The target, a HEPN domain-containing protein from Pedobacter: MQAHLNQALHNENFVAECCNNYPDNYFDWKVTATFYTALHLLRAFCEKREVDPGNTHYDIANSFDPRRCNNRPITQVPNFLWRSYSQIQKYSEQARYDVFLDHEVENEIQRENFKHCLILLKGLRDYFSQQGVPCVSEDAA

The starting binder, an antibody Fv with heavy-chain (VH) and light-chain (VL) variable domains: VH: QVQLQQSGAELARPGASVKLSCKASGYTFTYSNIQWLKQRPGQGLEWIGAIGVYKDITKFTQKFKDKATLTADKSSTTAYMQLSSLASEDSAVYYCARLRLLYAEYDYWGQGTTLTVSS VL: QAVVTQESALTTSPGETVTLTCRSSTGAVTNIYAANWVQEKPDHLFTGLIGGIIFRVPGVPARFSGSLIGDKAALIITGAQTEDEAIYFCALYTKYISVFGGGTKLTVL

The two are predicted to dock like this:
Amino acid sequence: MQAHLNQALHNENFVAECCNNYPDNYFDWKVTATFYTALHLLRAFCEKREVDPGNTHYDIANSFDPRRCNNRPITQVPNFLWRSYSQIQKYSEQARYDVFLDHEVENEIQRENFKHCLILLKGLRDYFSQQGVPCVSEDAA
Amino acid sequence: QVQLQQSGAELARPGASVKLSCKASGYTFTYSNIQWLKQRPGQGLEWIGAIGVYKDITKFTQKFKDKATLTADKSSTTAYMQLSSLASEDSAVYYCARLRLLYAEYDYWGQGTTLTVSS
Amino acid sequence: QAVVTQESALTTSPGETVTLTCRSSTGAVTNIYAANWVQEKPDHLFTGLIGGIIFRVPGVPARFSGSLIGDKAALIITGAQTEDEAIYFCALYTKYISVFGGGTKLTVL
């Protein structure tokens, strides 16, 4: 659990530094790093719940996506958890693989995507904190 | 429990230097961002500066950039502020606070250290 | 340098909704990361309430919320309680720099 929390904090710090040094640019990288923050938070949560979602994003989807797990996720979670996580993942995939002909249009799209990612990540962080993830890892040494 | 524990009250003479400490516990200090603030009696909070522990990067207001020096020791999980060339206007309560960087949340505060500069 | 302006004092009653505002001298508060709110209770007890204009600090009661109202950041206390009597500071944050307002004294009678 602590290893994933350390990596999530590392990724979160990178996003924050990008926001401070490059407030109007690099939203594609900000979105991408935000997704990997969410990924490591989810893995820390799974370790707290003593479940293993597997090693790939496909395995995680099989563990939590209602369509893939027949409404029986690997551990009990609120409905918004998969919706939020998968939406951040989609924004990250768009940021890495979509090609835009106009850099100004791309920057505006990625800015709005990044704003939405921050709202979704906050919701995930609040839920995981309520489930004891940050408190347990910070004190467990 | 996250805790920021500040050093005890300081009494100093004009022209001297003082080093204030802020001991962090209950969380991973490596990516900590520690904020320093000043409050004179009957006045509001004045932001001095901040230190990002991971890369040891500091920022200050113009007013404090030649007055304050910020450092952090990862092994003791302690942040420090040194104030130099003390004058009577430096008499105040000084606070440290943790900033959660992504959302700019000032979530935990130290209890304050009172500095008195007198001849 | 920017000046952050807050109401000097406000009075409310238990159960009422009260709104504190935070204005920058340099223009509208438009960046989602621009404003945060901090509570000071007696004996210099500081507690973070809101970051990033709208994001409640974990453990803060749900009656505290943040928003934008026109060109100002706002702290809204829905159903004020007697223990909410305190001084509330706004800080505007951008590019690693924070600028604090003078604080609003909230009295709950």

The site was mostly helical, taking in target residues L9 to N21 and R111 to R125, with loops around P23 and E138 at its edges. In the starting model, the heavy-chain CDR-H3 loop reached both helical stretches, touching target E12, V15, A16, L118 and K122. The light-chain CDR-L3 loop met target N20, N21 and P23.

All structures and binding effects described here were computed, and none was measured. Residues are numbered sequentially along each chain, without an antibody numbering scheme. Each candidate was made from the current lead, the best design up to that point, and compared with it.

## Candidate 1: light-chain I32S and I53T

Two light-chain isoleucines were replaced together, through I32S in CDR-L1 and I53T in CDR-L2. Neither had kept a steady contact with the target.

Computed binding went up, and the pair was carried forward. Light-chain S32 just grazed target P23 and D24, while T53 still had no stable contact. A small polar side chain may suit the neighborhood of an aspartate better than isoleucine does. The contacts explain little, though, and neither mutation can be credited alone.

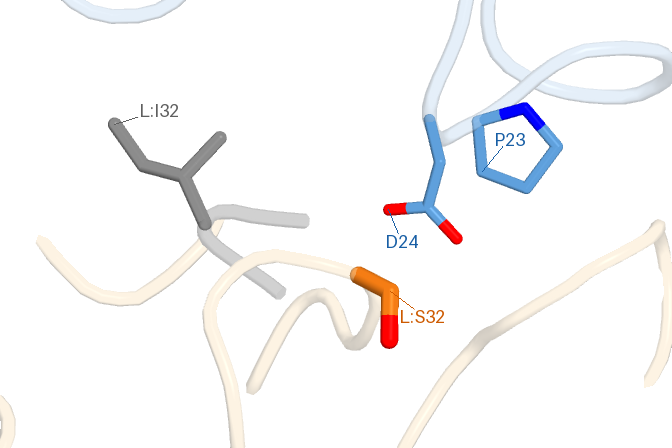
Light-chain I32S near target P23 and D24, with the old binder laid onto the new pose, the old side chain in gray, the new one in orange and target residues in blue. In every panel, a dashed line is a polar contact in that particular model; the discussion ignores those that don't recur across predictions.

## Candidate 2: light-chain T94Y

In CDR-L3, light-chain T94 made no lasting contact with the target. The mutation T94Y put a much larger, aromatic side chain there.

The change was predicted to be beneficial, and this candidate became the current lead. The tyrosine packed against target P23. Aromatic rings often sit well on proline, and the likely gain came from reaching a surface that the short threonine had left unused.

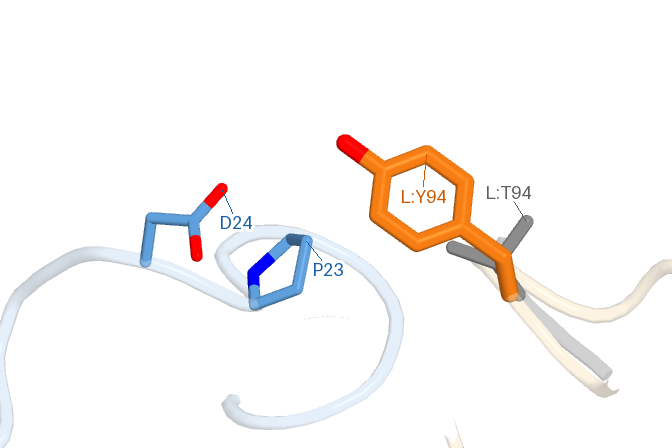
Light-chain T94Y beside target P23 and D24.

## Candidate 3: light-chain R56E

Light-chain R56, in CDR-L2, only brushed target K122 in the current lead. R56E reversed its charge.

Computed binding stayed about level, so the arginine was kept. The glutamate also barely reached K122, and elsewhere light-chain N31 gained a hydrogen bond to target K115. An acid near a lysine looks attractive on paper, but this position was probably too peripheral for its charge to matter.

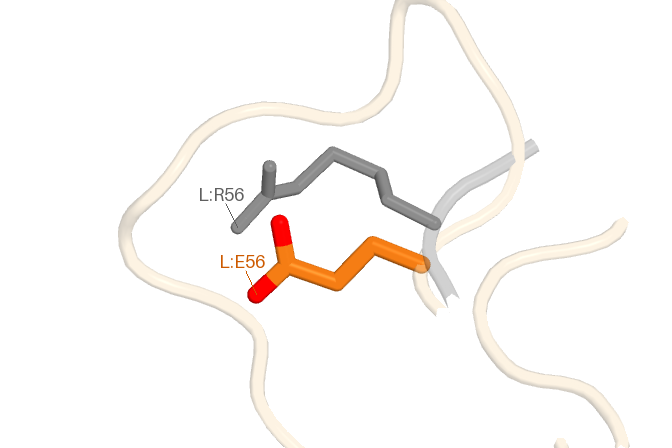
Light-chain R56E, with no target residue close enough to be drawn.

## Candidate 4: light-chain Y94R

Y94R exchanged the light-chain tyrosine resting on target P23 for a long, positively charged arginine.

The swap was predicted to be neutral and was not adopted. Arginine still packed on P23 and added a salt bridge to target D24. Its long side chain apparently stood in for the ring, while the salt bridge brought no net advantage, perhaps because exposed charges are already well satisfied by water.

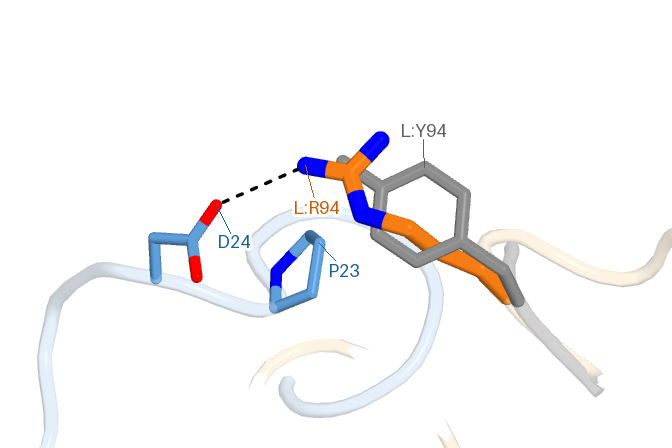
Light-chain Y94R with target P23 and D24.

## Candidate 5: heavy-chain G26Y

Heavy-chain G26, in CDR-H1, lay in faint contact with target E138. G26Y introduced a large ring where there had been no side chain.

There was little change in computed binding, and glycine stayed. The tyrosine found no steady partner. Nearby, heavy-chain Y27 gained packing on target A141, but heavy-chain T28 lost its contact with target L9, and heavy-chain Y31 lost its packing and hydrogen bond with target H10. The loop seems to have traded contacts without a net effect.

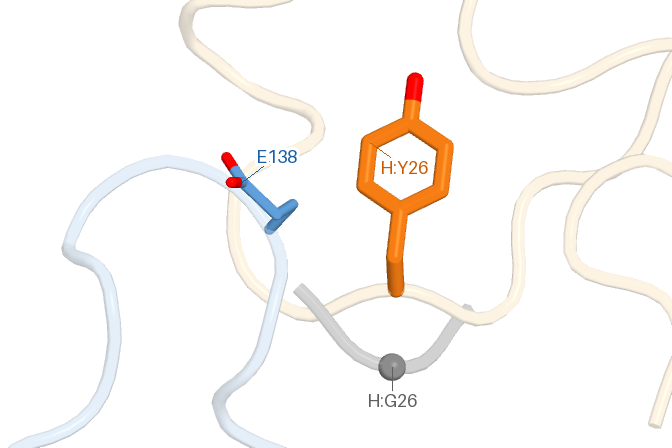
Heavy-chain G26Y near target E138.

## Candidate 6: heavy-chain T28S

Heavy-chain T28 packed against target L9 and D139. The mutation T28S kept its hydroxyl and removed its methyl group.

This was predicted to be neutral, leaving the current lead in place. Serine only skimmed target L9 and V136, and heavy-chain L101 lost its packing on target A16. That the thinner contacts carried no clear cost suggests that the methyl group contributed little.

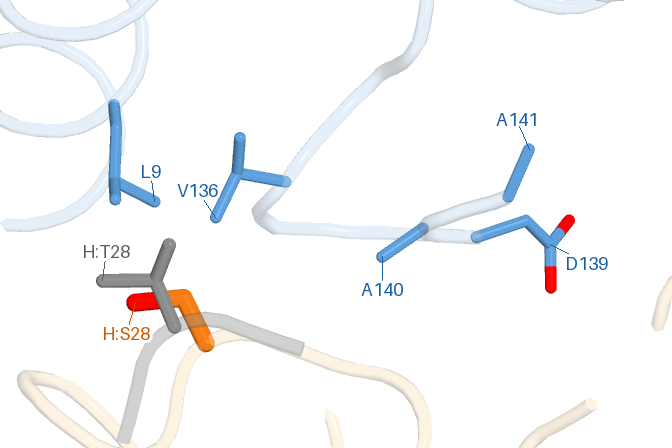
Heavy-chain T28S among target L9, V136 and D139.

## Candidate 7: heavy-chain R100K

In CDR-H3, heavy-chain R100 sat close to target R125, placing two positive charges together. R100K substituted lysine, which is also positive but slightly shorter.

Computed binding was essentially unchanged, and the mutation was dropped. The lysine was no longer close to R125, but it made no steady target contact either. Moving the charge away was apparently not enough to help.

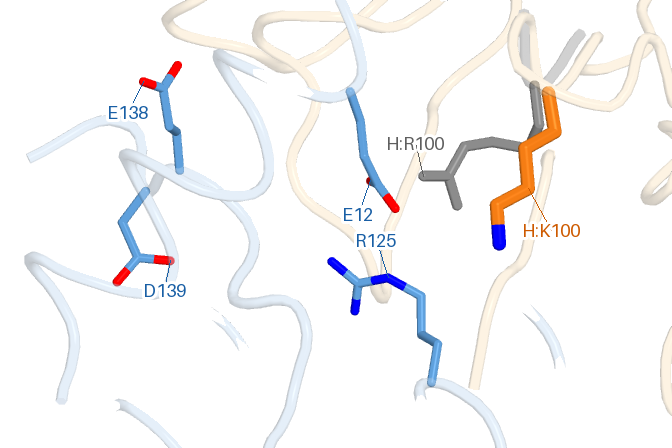
Heavy-chain R100K with target E12, R125, E138 and D139.

## Candidate 8: heavy-chain R100Y

R100Y replaced the same heavy-chain arginine, still next to target R125, with an uncharged aromatic residue.

Computed binding rose, making this candidate the current lead. The tyrosine packed against target E12 and hydrogen-bonded to it. Its ring can lie along the carbon portion of a glutamate while its hydroxyl serves as a hydrogen-bond donor. Losing the positive charge may have helped, but the neutral lysine result points to the new E12 contacts as the likelier source of the gain.

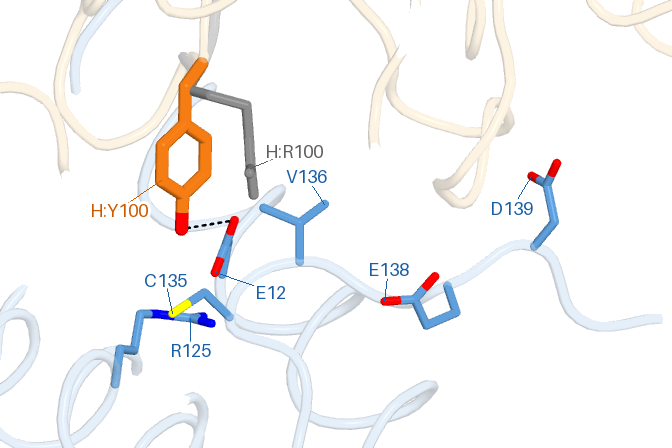
Heavy-chain R100Y with target E12, R125 and the loop from C135 to D139.

## Candidate 9: heavy-chain G26P

In the current lead, heavy-chain G26 lightly touched target S137. G26P replaced the most flexible residue with the most constrained one.

The predicted effect was neutral, so glycine remained. Proline had no consistent contact with the target, and any stiffening of CDR-H1 seems to have mattered little at this edge of the site.

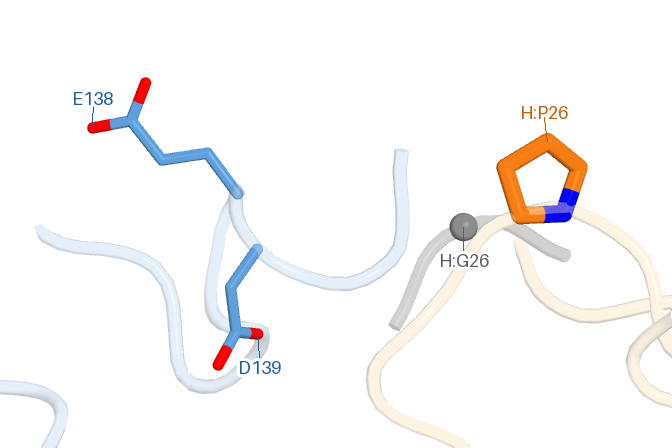
Heavy-chain G26P near target E138 and D139.

## Candidate 10: light-chain Y94D

Y94D put a short, negatively charged aspartate in place of the light-chain tyrosine that packed on target P23.

Computed binding fell sharply, and the tyrosine was retained. The aspartate made no steady contact, and the binder's pose shifted. Light-chain Y96 gained a hydrogen bond to target E17 but lost its backbone hydrogen bond to target N20. The salt bridge from heavy-chain K55 to E17 disappeared, as did the packing of light-chain I54 on target K115.

Lost packing is probably only part of the explanation, since the original threonine had not reached P23 either. Repulsion from target D24 would fit the series, in which arginine was tolerated and aspartate was not.

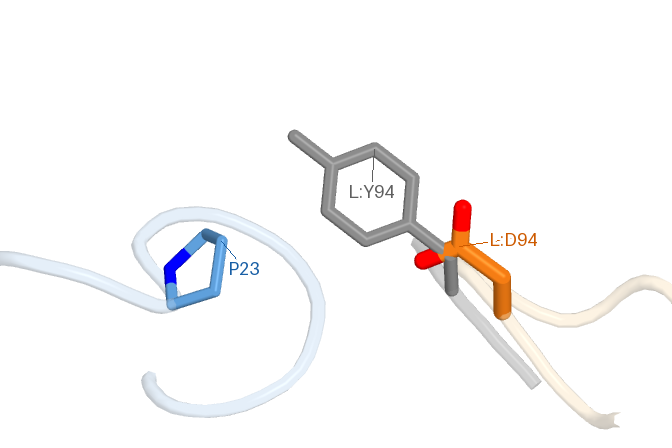
Light-chain Y94D beside target P23.

## Candidate 11: heavy-chain L101Y and light-chain Y93R

This candidate combined heavy-chain L101Y with light-chain Y93R. The leucine had packed on target A16, and the tyrosine had both packed on target N20 and hydrogen-bonded to it.

Together they were predicted to be strongly deleterious, and neither was kept. The complex could not be modelled with confidence, so there were no reliable new contacts to read. Tyrosine may have been too bulky against A16, or arginine a poor substitute for the ring at N20, but the two effects cannot be separated.

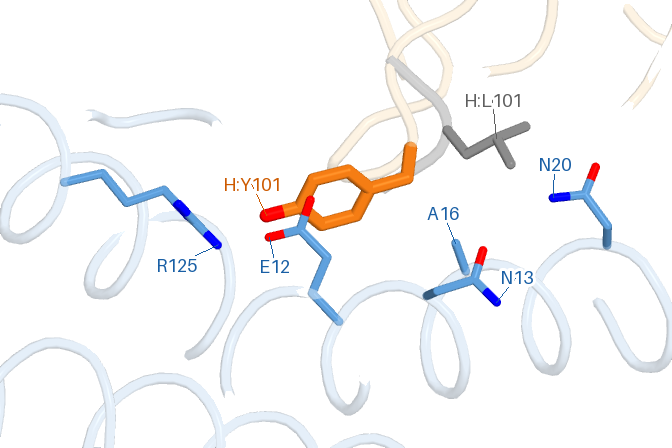
Heavy-chain L101Y near target E12, N13, A16 and N20, with the variant laid onto the earlier design's pose.

## Candidate 12: heavy-chain G26A

G26A added a single methyl group to the heavy-chain glycine that grazed target S137.

Computed binding held steady, and the current lead stood. Alanine made only a glancing contact with target D139. With tyrosine and proline also neutral, this position appeared tolerant but had little to offer.

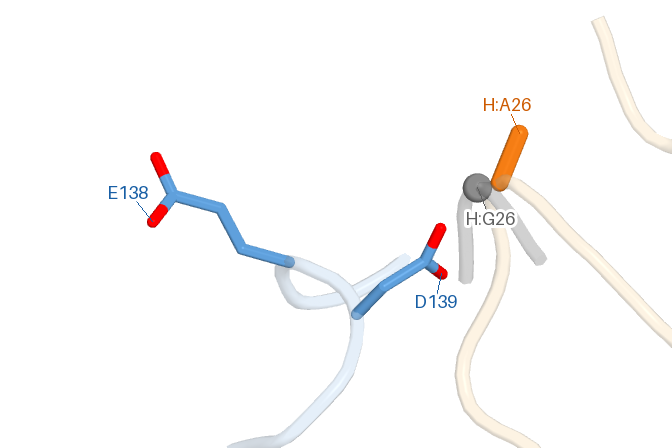
Heavy-chain G26A near target E138 and D139.

## Candidate 13: heavy-chain L101A and light-chain S32A

Heavy-chain L101A shortened the leucine that packed on target A16. Light-chain S32A removed the hydroxyl from a serine that, in the current lead, hydrogen-bonded to target D24.

Computed binding went down, and both mutations were discarded. Heavy-chain A101 scarcely reached A16, and light-chain A32 only brushed P23 and D24. Elsewhere, heavy-chain T28 gained a hydrogen bond to the backbone of target S137, while light-chain I54 lost its packing on target K115. The drop could reflect weaker hydrophobic packing, the missing hydrogen bond to D24, or both.

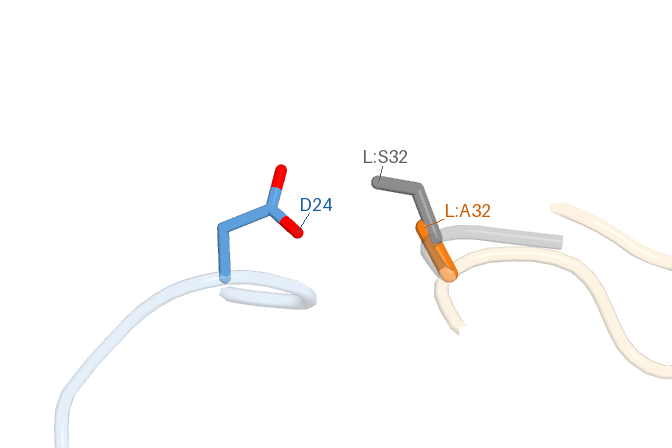
Light-chain S32A beside target D24.

## Candidate 14: heavy-chain Y103L

Heavy-chain Y103 packed against target L118 and K122 and hydrogen-bonded to the backbone of both. Y103L kept a hydrophobic side chain but removed the ring and hydroxyl.

The mutation was predicted to be deleterious and was not carried forward. Leucine retained only the packing on K122. Heavy-chain E105 lost its salt bridge to K122, and light-chain I54 lost contact with target K115. New packing of heavy-chain Y100 on target R125 and a backbone hydrogen bond from light-chain R56 to K122 did not compensate. Tyrosine probably suits this helix because it supplies both a broad packing surface and a polar tip.

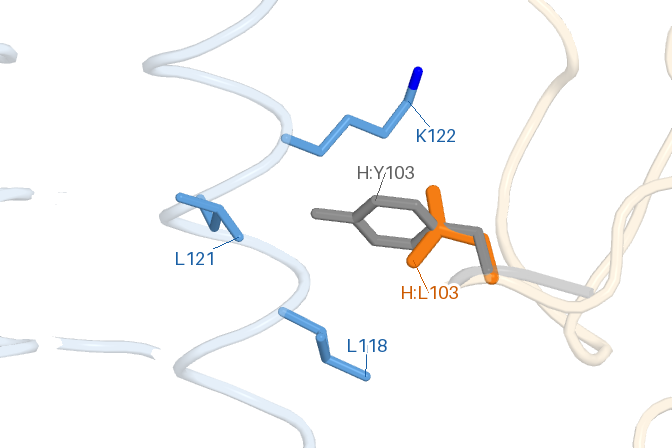
Heavy-chain Y103L against target L118, L121 and K122.

## The best design

Candidate 8 was the best overall, carrying light-chain I32S, I53T and T94Y together with heavy-chain R100Y. Its computed binding was far above that of the starting antibody, and its interface was modelled with confidence.

Its sequence: VH: QVQLQQSGAELARPGASVKLSCKASGYTFTYSNIQWLKQRPGQGLEWIGAIGVYKDITKFTQKFKDKATLTADKSSTTAYMQLSSLASEDSAVYYCARLYLLYAEYDYWGQGTTLTVSS VL: QAVVTQESALTTSPGETVTLTCRSSTGAVTNSYAANWVQEKPDHLFTGLIGGTIFRVPGVPARFSGSLIGDKAALIITGAQTEDEAIYFCALYYKYISVFGGGTKLTVL

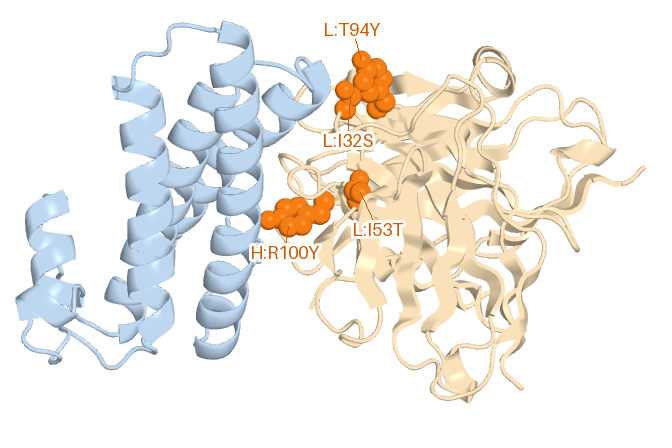
The whole final complex, with the target in pale blue, the binder in pale orange and the side chains that differ from the start as orange spheres.

## What this target wants

Across the helices, the predictions favored a CDR-H3 that combines packing with hydrogen bonds. Tyrosine was preferred at heavy-chain 100, against target E12, and at heavy-chain 103, against target L118 and K122. Between them, heavy-chain L101 covered target A16, and L102 covered E12, V15 and L118. Heavy-chain Y31 and light-chain I54 and F55 added packing, while heavy-chain K55 and E105 paired with target E17 and K122. These supporting residues and L102 were never varied.

Around target N20 to D24, the favored arrangement had light-chain Y93 and Y96 on N20, a small polar serine at light-chain 32, and a side chain at light-chain 94 long enough to cover P23, either tyrosine or arginine.

The predictions argued against aspartate at light-chain 94 and leucine at heavy-chain 103. They also disfavored changing heavy-chain L101 together with light-chain Y93 or S32, although the individual costs remain unknown. Substitutions at heavy-chain 26 and 28 and light-chain 56 made little difference. The single mutations that raised computed binding both placed a tyrosine where it could pack on target surface that the previous side chain had missed.